The target is the SSB domain of single-stranded DNA-binding protein from Mycobacterium tuberculosis.

Target sequence: MAGDTTITIVGNLTADPELRFTPSGAAVANFTVASTPRIYDRQTGEWKDGEALFLRCNIWREAAENVAESLTRGARVIVSGRLKQRSFETREGEKRTVIEVEVDEIGPSL

Starting minibinder sequence: SRKEREERIFRNFRRGMREFNEAMDDVMELEEEEERKGGKLKTKRADEVKDRFERAMKEYERTEKAMYKAFRGWYARR

This is the structural model for those sequences.
Amino acid sequence: MAGDTTITIVGNLTADPELRFTPSGAAVANFTVASTPRIYDRQTGEWKDGEALFLRCNIWREAAENVAESLTRGARVIVSGRLKQRSFETREGEKRTVIEVEVDEIGPSL
Amino acid sequence: SRKEREERIFRNFRRGMREFNEAMDDVMELEEEEERKGGKLKTKRADEVKDRFERAMKEYERTEKAMYKAFRGWYARR
């Protein structure tokens, strides 16, 4: 929508999704996707793994329950969603920032 | 054994993720309350919620780094 930052990422689940229900009864599944880029090493002429990107994802409602039932640690997925930044103040007034993906679509990447 | 070490790393990461998400829920509830009241709460409970979140975030980051080191090549298609 207006102002949203969308992202598409392919990677692997680092652990089984955590299914939980909010006080209002809404289902949400939390999981993390690790995406490891391939980087060309000029000195050896070979492709190597780069540093993994870890993205925390949230998916809601019926999709959350489906994800929890069908995906497990190590599953390779494609995820499309919106980046959301949340900022919090510490007791000392220091700002801390968390970035998450609110998932719109997820599916297996074969 | 290597398999046992890997399983411990997975368990720690899953626990870290769970604790982080639970602490996040508490911070979100605090923010909603602050929005309703039009200002920051300076109660002991609010301080405890913020302190818990910071600790959970640091622990989650620590477990992410351990996960990365243990499984760097695995996620890139052995």

All structures and binding effects described here are computed predictions, not measurements.

The first variant has leucine in place of Val27, tyrosine in place of Lys50 and isoleucine in place of Tyr68, and predicted affinity rises sharply. The starting binder cannot be placed reliably on the target, whereas this one settles with Leu27 of helix 1 against target Phe88. On helix 2, Tyr50 lies against target Thr90 and Arg91, and Ile68 against target Phe54. Covering these aromatic target residues plausibly helps, although no mutation can be credited alone. The variant becomes the parent, the design on which further mutations are made and judged.

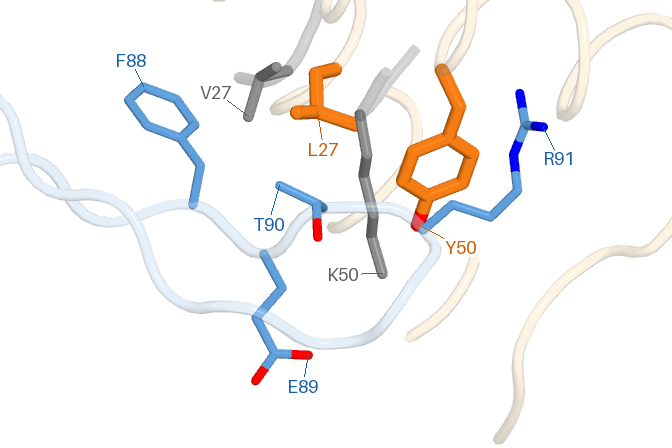
Tyrosine in place of Lys50 and leucine in place of Val27 near target Phe88, Thr90 and Arg91, with old side chains gray, new ones orange and target residues blue. The close-ups each come from a single predicted structure, whose polar contacts are dashed; the text goes by what most predictions agree on, which may be fewer bonds.

With aspartate in place of Met28, tyrosine in place of Lys40 and glutamine in place of Phe71, predicted binding is greatly reduced. No dependable binding mode remains. In the parent, Met28 rests on target Phe88, Phe71 sits among target Asn12, Thr14, Ala34 and Phe54, and the loop residue Lys40 only grazes the target. Making two hydrophobic contact residues polar is a likely cause, and the parent is kept.

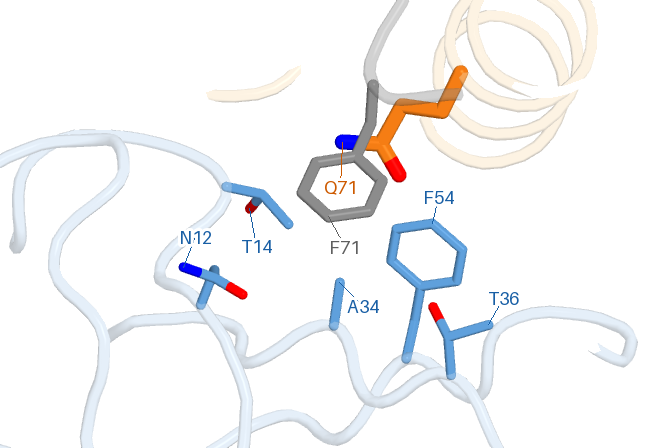
Glutamine in place of Phe71, with target Asn12, Thr14, Ala34 and Phe54.

Tyrosine in place of Arg14, tyrosine in place of Asp47 and asparagine in place of Arg72 leave predicted binding essentially unchanged. Binder Arg14 hydrogen-bonds to the backbone of target Asp16 and Pro17 and forms a salt bridge with target Glu18; the tyrosine simply lies against that acidic patch. Binder Tyr47 likewise trades a backbone hydrogen bond for packing on target Arg91, while position 72 loses its salt bridge to target Glu51. New packing may offset the polar losses. The mutations are not retained.

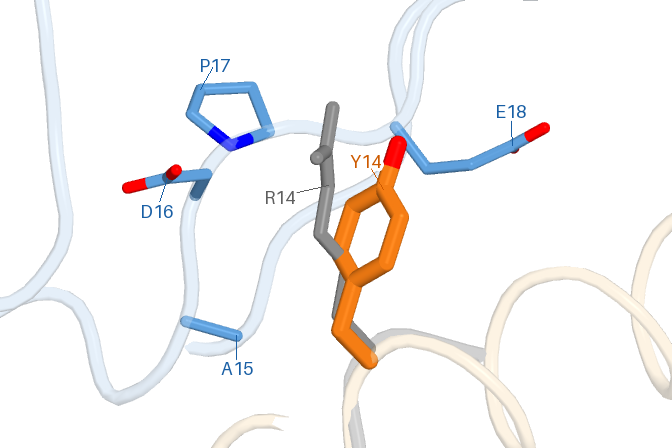
Tyrosine in place of Arg14, beside target Ala15, Asp16, Pro17 and Glu18.

The next variant combines tyrosine in place of Phe13, glutamate in place of Asp51 and tryptophan in place of Phe71, and predicted affinity holds about level. Binder Tyr13 stays on target Ala15 and now hydrogen-bonds to target Thr32, and Trp71 covers much of the surface that the phenylalanine did. Binder Glu51 lacks the aspartate's salt bridge to target Arg91. The aromatic exchanges appear tolerated, but the parent stands.

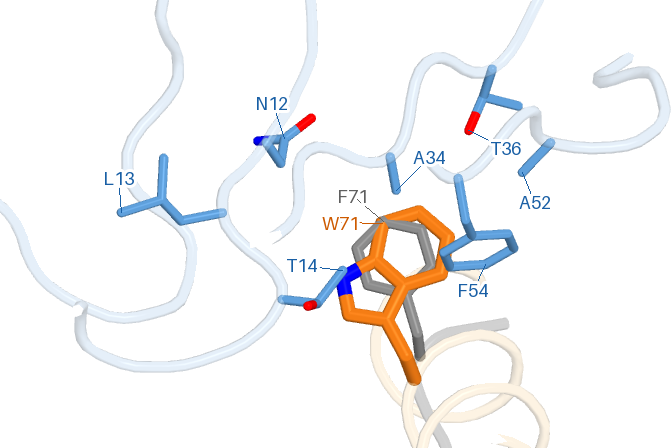
Tryptophan in place of Phe71, with target Asn12, Thr14, Ala34 and Phe54.

With threonine in place of Phe13, aspartate in place of Arg14 and tyrosine in place of Phe71, predicted affinity falls steeply. The binder's position on the target becomes uncertain. Threonine removes a ring that covered target Ala15 and Thr32, aspartate would bring negative charge next to target Asp16 and Glu18, and tyrosine adds a hydroxyl to a packed site. Any of these could contribute, and all are dropped.

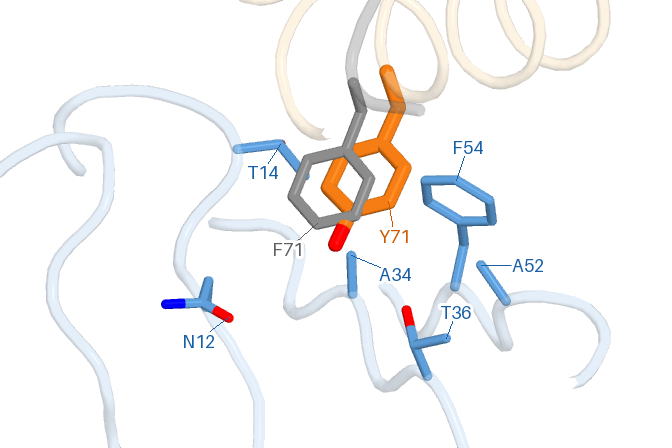
Tyrosine in place of Phe71, near target Asn12, Thr14, Ala34 and Phe54.

Leucine in place of Glu31, glutamate in place of Met57 and methionine in place of Tyr75 slightly improve predicted binding. Binder Leu31 packs against target Phe88, which the glutamate only brushed. Binder Glu57 turns a packing contact with target Arg96 into a salt bridge, and position 75 shifts from target Thr36 and Asp49 to target Asn12. Pairing a nonpolar chain with a ring and an acid with a base makes chemical sense, though the contributions cannot be separated. This variant becomes the parent.

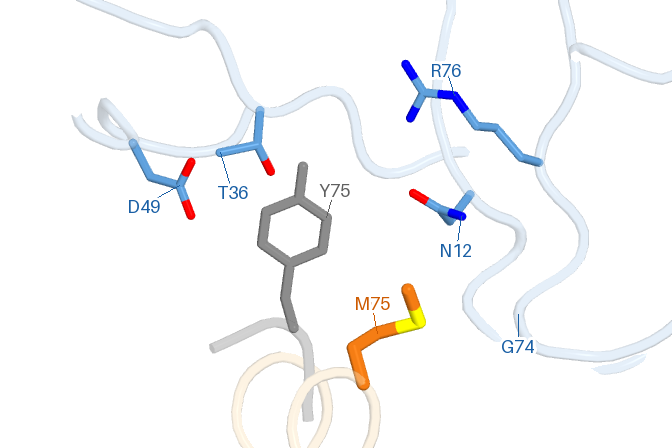
Methionine in place of Tyr75, with target Asn12, Thr36 and Asp49.

Given glutamate in place of Met28, arginine in place of Ile68 and leucine in place of Met75, the binder shows about the same predicted affinity. Position 28 leaves target Phe88 for a salt bridge with target Arg86. Binder Arg68 still lies on target Phe54, perhaps through its aliphatic stem, and binder Leu75 keeps the contact with target Asn12. The mutations may each be neutral or may cancel out, and the parent is retained.

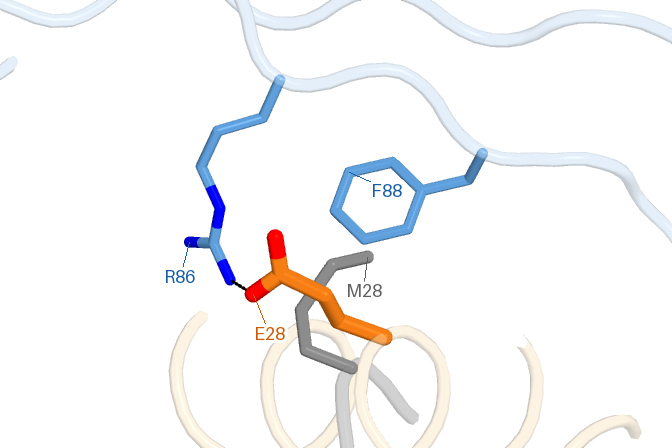
Glutamate in place of Met28, beside target Arg86 and Phe88.

A variant with threonine in place of Asn21, glutamate in place of Asp26 and tyrosine in place of Trp74 has reduced predicted binding. Binder Asn21 packs against target Arg20 and Asn30 and hydrogen-bonds to the latter, whereas the shorter threonine scarcely reaches either. Binder Tyr74 only skims target Arg73 and Gly74, which the tryptophan covered, and position 26 loses a marginal contact with target Pro23. The looser fit at positions 21 and 74 may explain the decline, and the variant is set aside.

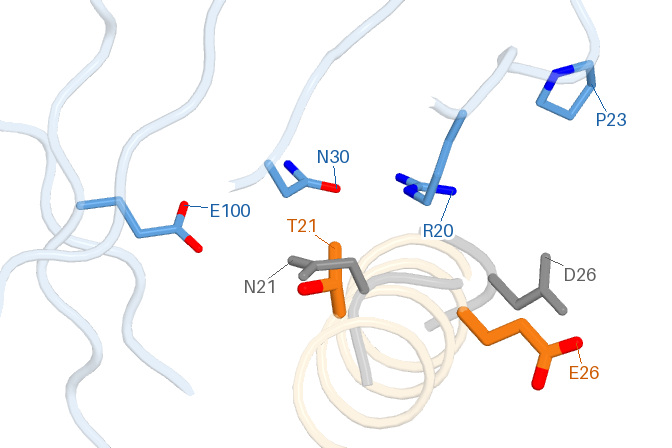
Threonine in place of Asn21 and glutamate in place of Asp26, with target Arg20, Pro23 and Asn30.

Methionine in place of Asp26, on its own, makes no appreciable difference to predicted affinity. It packs against target Pro23, which the aspartate hardly reached, but this apparently peripheral contact seems to add little. The parent keeps Asp26.

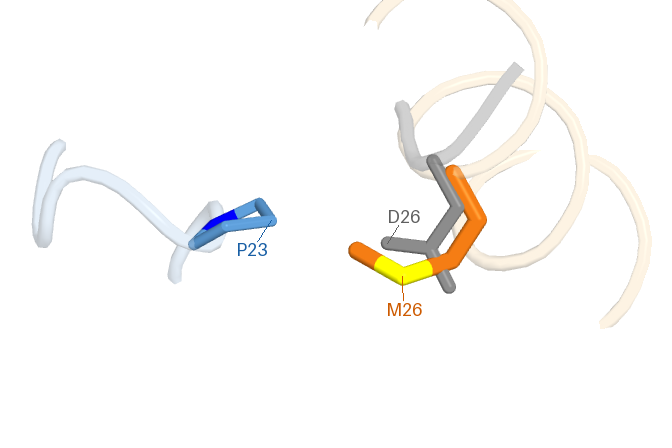
Methionine in place of Asp26, next to target Pro23.

With tryptophan in place of Phe71 as the sole mutation, predicted binding is effectively unchanged. The larger ring keeps the contacts with target Leu13, Thr14 and Ala34 and extends to target Asn12 and Phe54. Elsewhere, binder Asn21 loses its hydrogen bond to target Asn30. The site seems to accept a larger aromatic group without rewarding it, and Phe71 stays.

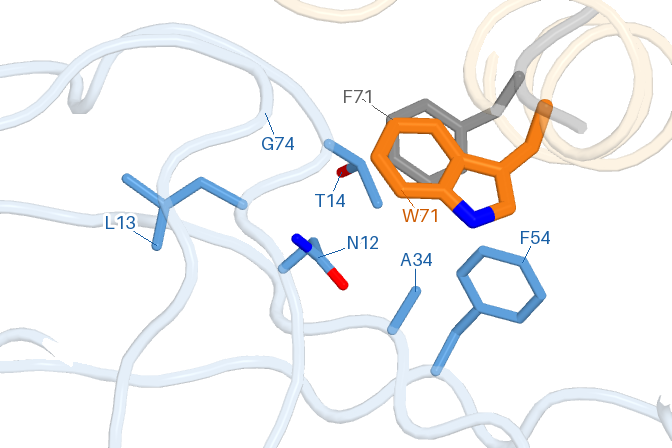
Tryptophan in place of Phe71, among target Asn12, Leu13, Thr14, Ala34 and Phe54.

Lysine in place of Arg72 leaves predicted affinity about where it was. The arginine has no consistent partner in this parent, while the lysine leans on target Phe54. Losses elsewhere, including the hydrogen bonds from binder Arg14 to the target backbone, may balance that gain. The lysine is not adopted.

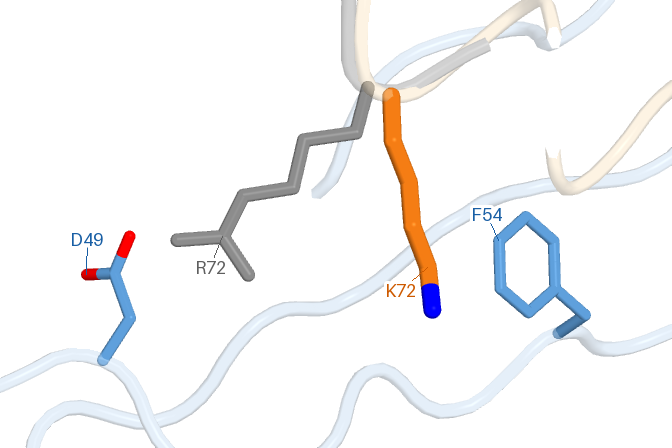
Lysine in place of Arg72, with target Asp49 and Phe54.

When glutamate in place of Met28 is tested alone, predicted affinity rises slightly. Packing against target Phe88 again gives way to a salt bridge with target Arg86. Binder Leu27 and Leu31 already cover that ring, so a charge pair may be the better use of this position. The result also suggests that the accompanying mutations at 68 and 75 masked a small benefit earlier. Glu28 is carried into the parent.

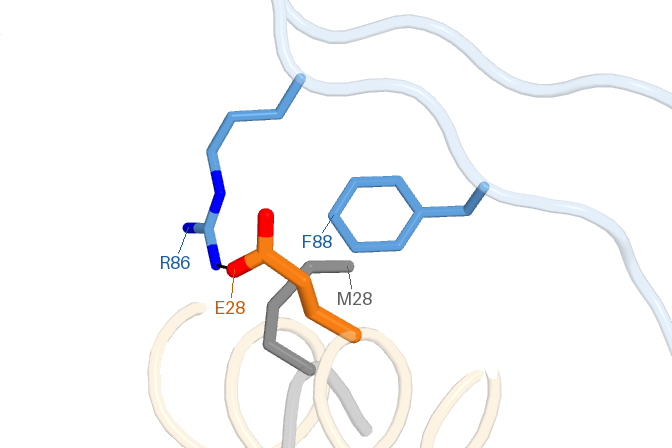
Glutamate in place of Met28, shown with target Arg86 and Phe88.

Tryptophan in place of Met24, glutamine in place of Glu57 and leucine in place of Phe71 together reduce predicted binding severely. The complex can no longer be modelled with confidence. The parent's Met24 fits against target Phe88 and Val98, where a rigid indole may be too bulky. Glutamine cannot keep the salt bridge to target Arg96, and leucine offers less surface to target Leu13, Thr14 and Ala34. Which change matters most is unresolved, and none is kept.

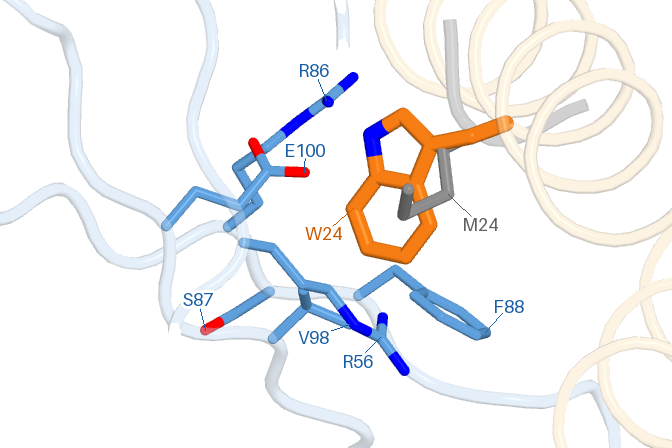
Tryptophan in place of Met24, with target Arg56, Arg86, Phe88 and Val98.

With glutamate in place of Asp25, predicted affinity is steady. The aspartate forms salt bridges with target Arg20 and Arg86, and the longer glutamate keeps only the one to Arg20. Preserving the negative charge appears sufficient here, but brings no advantage, so Asp25 remains.

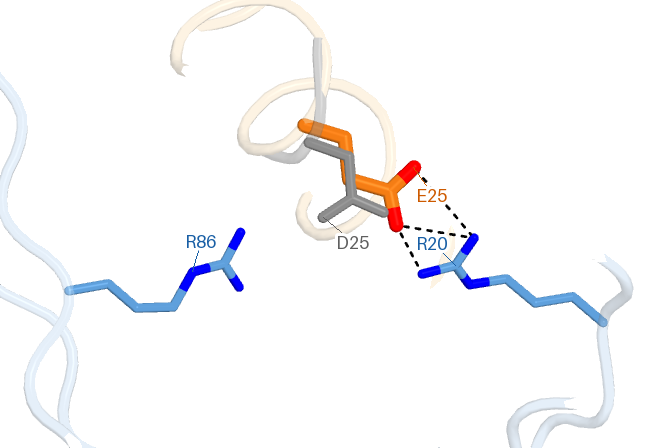
Glutamate in place of Asp25, beside target Arg20 and Arg86.

A variant carrying only tyrosine in place of Trp74 roughly matches the parent in predicted binding. The tyrosine gives up packing on target Gly74 but still lies along target Arg73 and hydrogen-bonds to its backbone. That bond may compensate for the smaller ring. The parent retains Trp74.

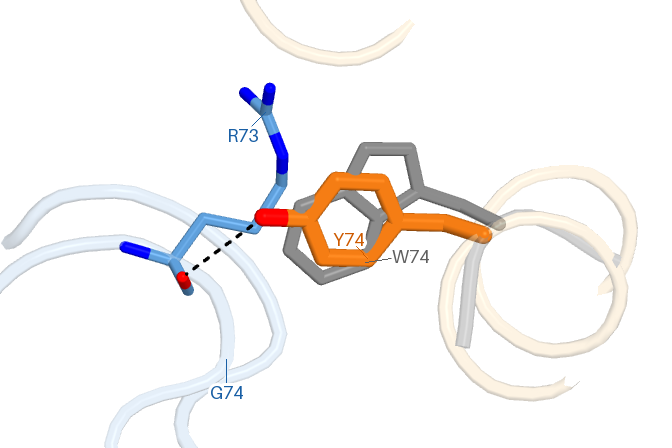
Tyrosine in place of Trp74, near target Arg73 and Gly74.

Combining methionine in place of Asn21, glutamate in place of Asp25 and tyrosine in place of Trp74 makes predicted affinity fall sharply. Binder Asn21 hydrogen-bonds to target Asn30 and Arg56, whereas methionine merely rests against the former. The other two mutations make the same contacts as they did singly, when each was neutral. Loss of the asparagine's amide is therefore the likeliest cause, although a combined effect is not excluded. The variant is discarded.

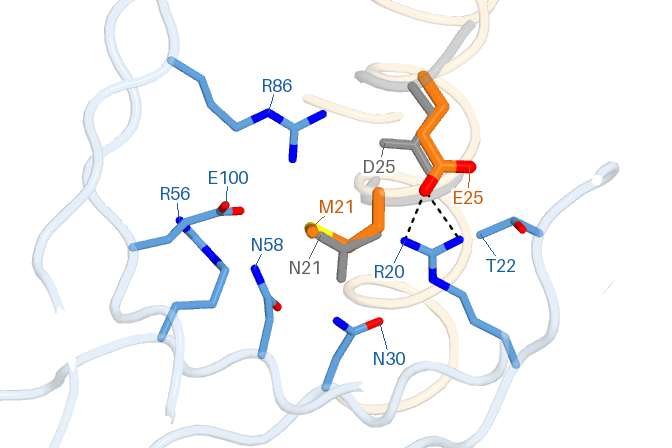
Methionine in place of Asn21 and glutamate in place of Asp25, with target Arg20, Asn30, Arg56 and Arg86.

With tyrosine in place of Phe10, predicted binding is slightly reduced. Both rings lie against target Arg73, so the local contact does not explain the difference. Farther along the helix, binder Phe20 and Met24 lose contact with target Val98, and binder Asn21 loses its hydrogen bond to target Arg56, possibly reflecting a small shift in seating. Phe10 is kept.

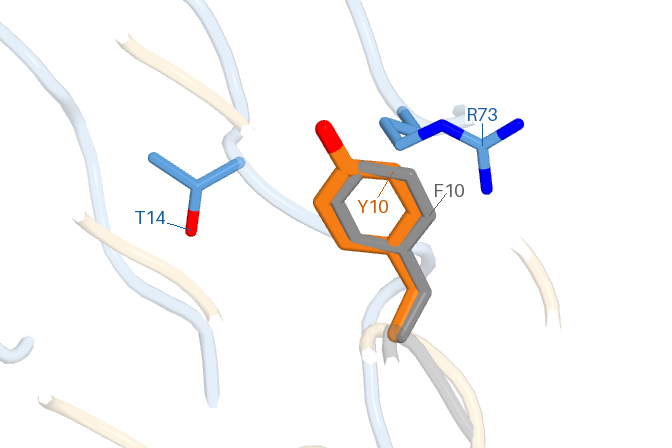
Tyrosine in place of Phe10, with target Thr14 and Arg73.

Leucine in place of Arg72 has no clear effect on predicted affinity. The arginine only brushes target Ala52 and Phe54, while leucine packs against that ring; meanwhile binder Asn21 loses its hydrogen bonds to the target. As with lysine, added contact from position 72 yields no net gain, and the parent stands.

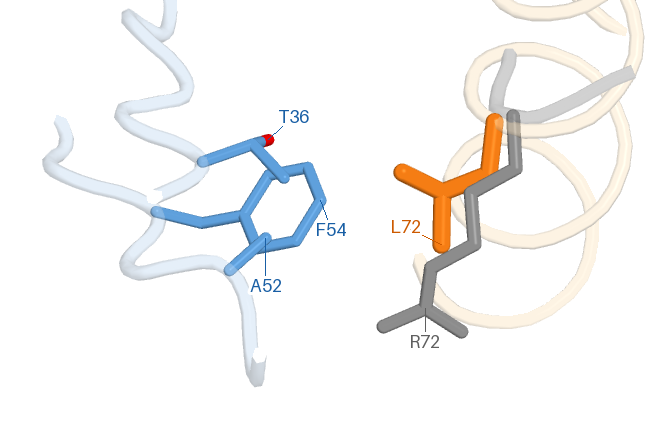
Leucine in place of Arg72, near target Thr36, Ala52 and Phe54.

With glutamine in place of Asp25, predicted affinity falls. The salt bridges to target Arg20 and Arg86 give way to a hydrogen bond with Arg20, and binder Arg18 loses its salt bridge to target Glu18. Because the similarly sized glutamate is tolerated, the missing charge is a more probable cause than the added length. The mutation is rejected.

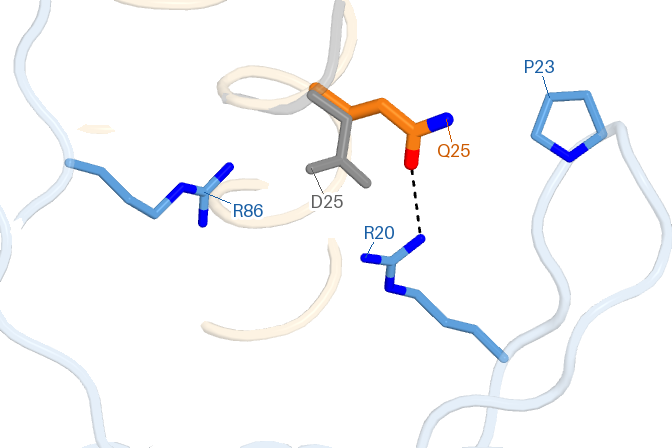
Glutamine in place of Asp25, with target Arg20, Pro23 and Arg86.

The best design overall is the parent carrying Leu27, Glu28, Leu31, Tyr50, Glu57, Ile68 and Met75. Its predicted affinity is far above that of the starting binder, and its interface is modelled with confidence.

Final sequence: SRKEREERIFRNFRRGMREFNEAMDDLEELLEEEERKGGKLKTKRADEVYDRFERAEKEYERTEKAMIKAFRGWMARR

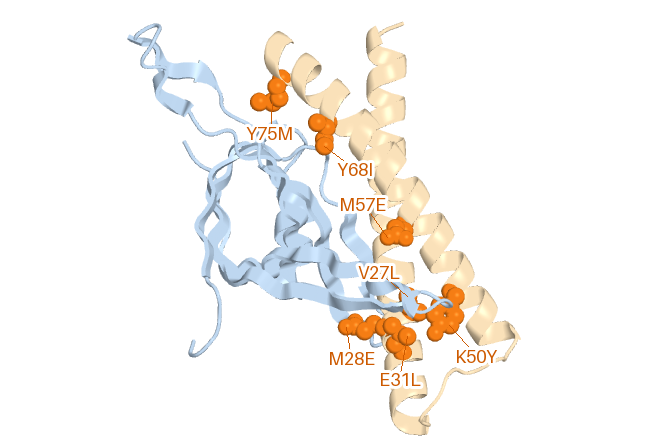
The whole final complex, with the target pale blue, the binder pale orange and the side chains that differ from the start as orange spheres.

The predictions favor a binder that covers the target's nonpolar strand surfaces and pairs with the charges around them. Aliphatic side chains at binder positions 24, 27 and 31, together with Phe53, gather around target Phe88, while binder Phe20 and Met24 cover target Val98. Binder Ile68 meets target Phe54, and binder Tyr50 lies along target Thr90 and Arg91. Position 71 suits phenylalanine or tryptophan against target Leu13, Thr14 and Ala34, and aromatic rings at binder positions 10 and 74 rest on target Arg73.

Among polar residues, the predictions favor asparagine at binder position 21 for hydrogen bonds to target Asn30 and Arg56, and an acid at 25 facing target Arg20 and Arg86. Glutamate at 28 adds a small predicted benefit beside target Arg86, and glutamate at 57 pairs with target Arg96. Binder Arg14 and Arg18 complement target Glu18, although tyrosine at 14 is tolerated in one combination. Extra packing from positions 26 and 72 offers little.

The predictions argue against neutralizing position 25 and, mildly, against tyrosine at 10. They also disfavor variants that replace Asn21, put glutamine, leucine or tyrosine at 71, bring tryptophan to 24, or combine threonine at 13 with aspartate at 14, though these cautions rest on mutations tested only in groups.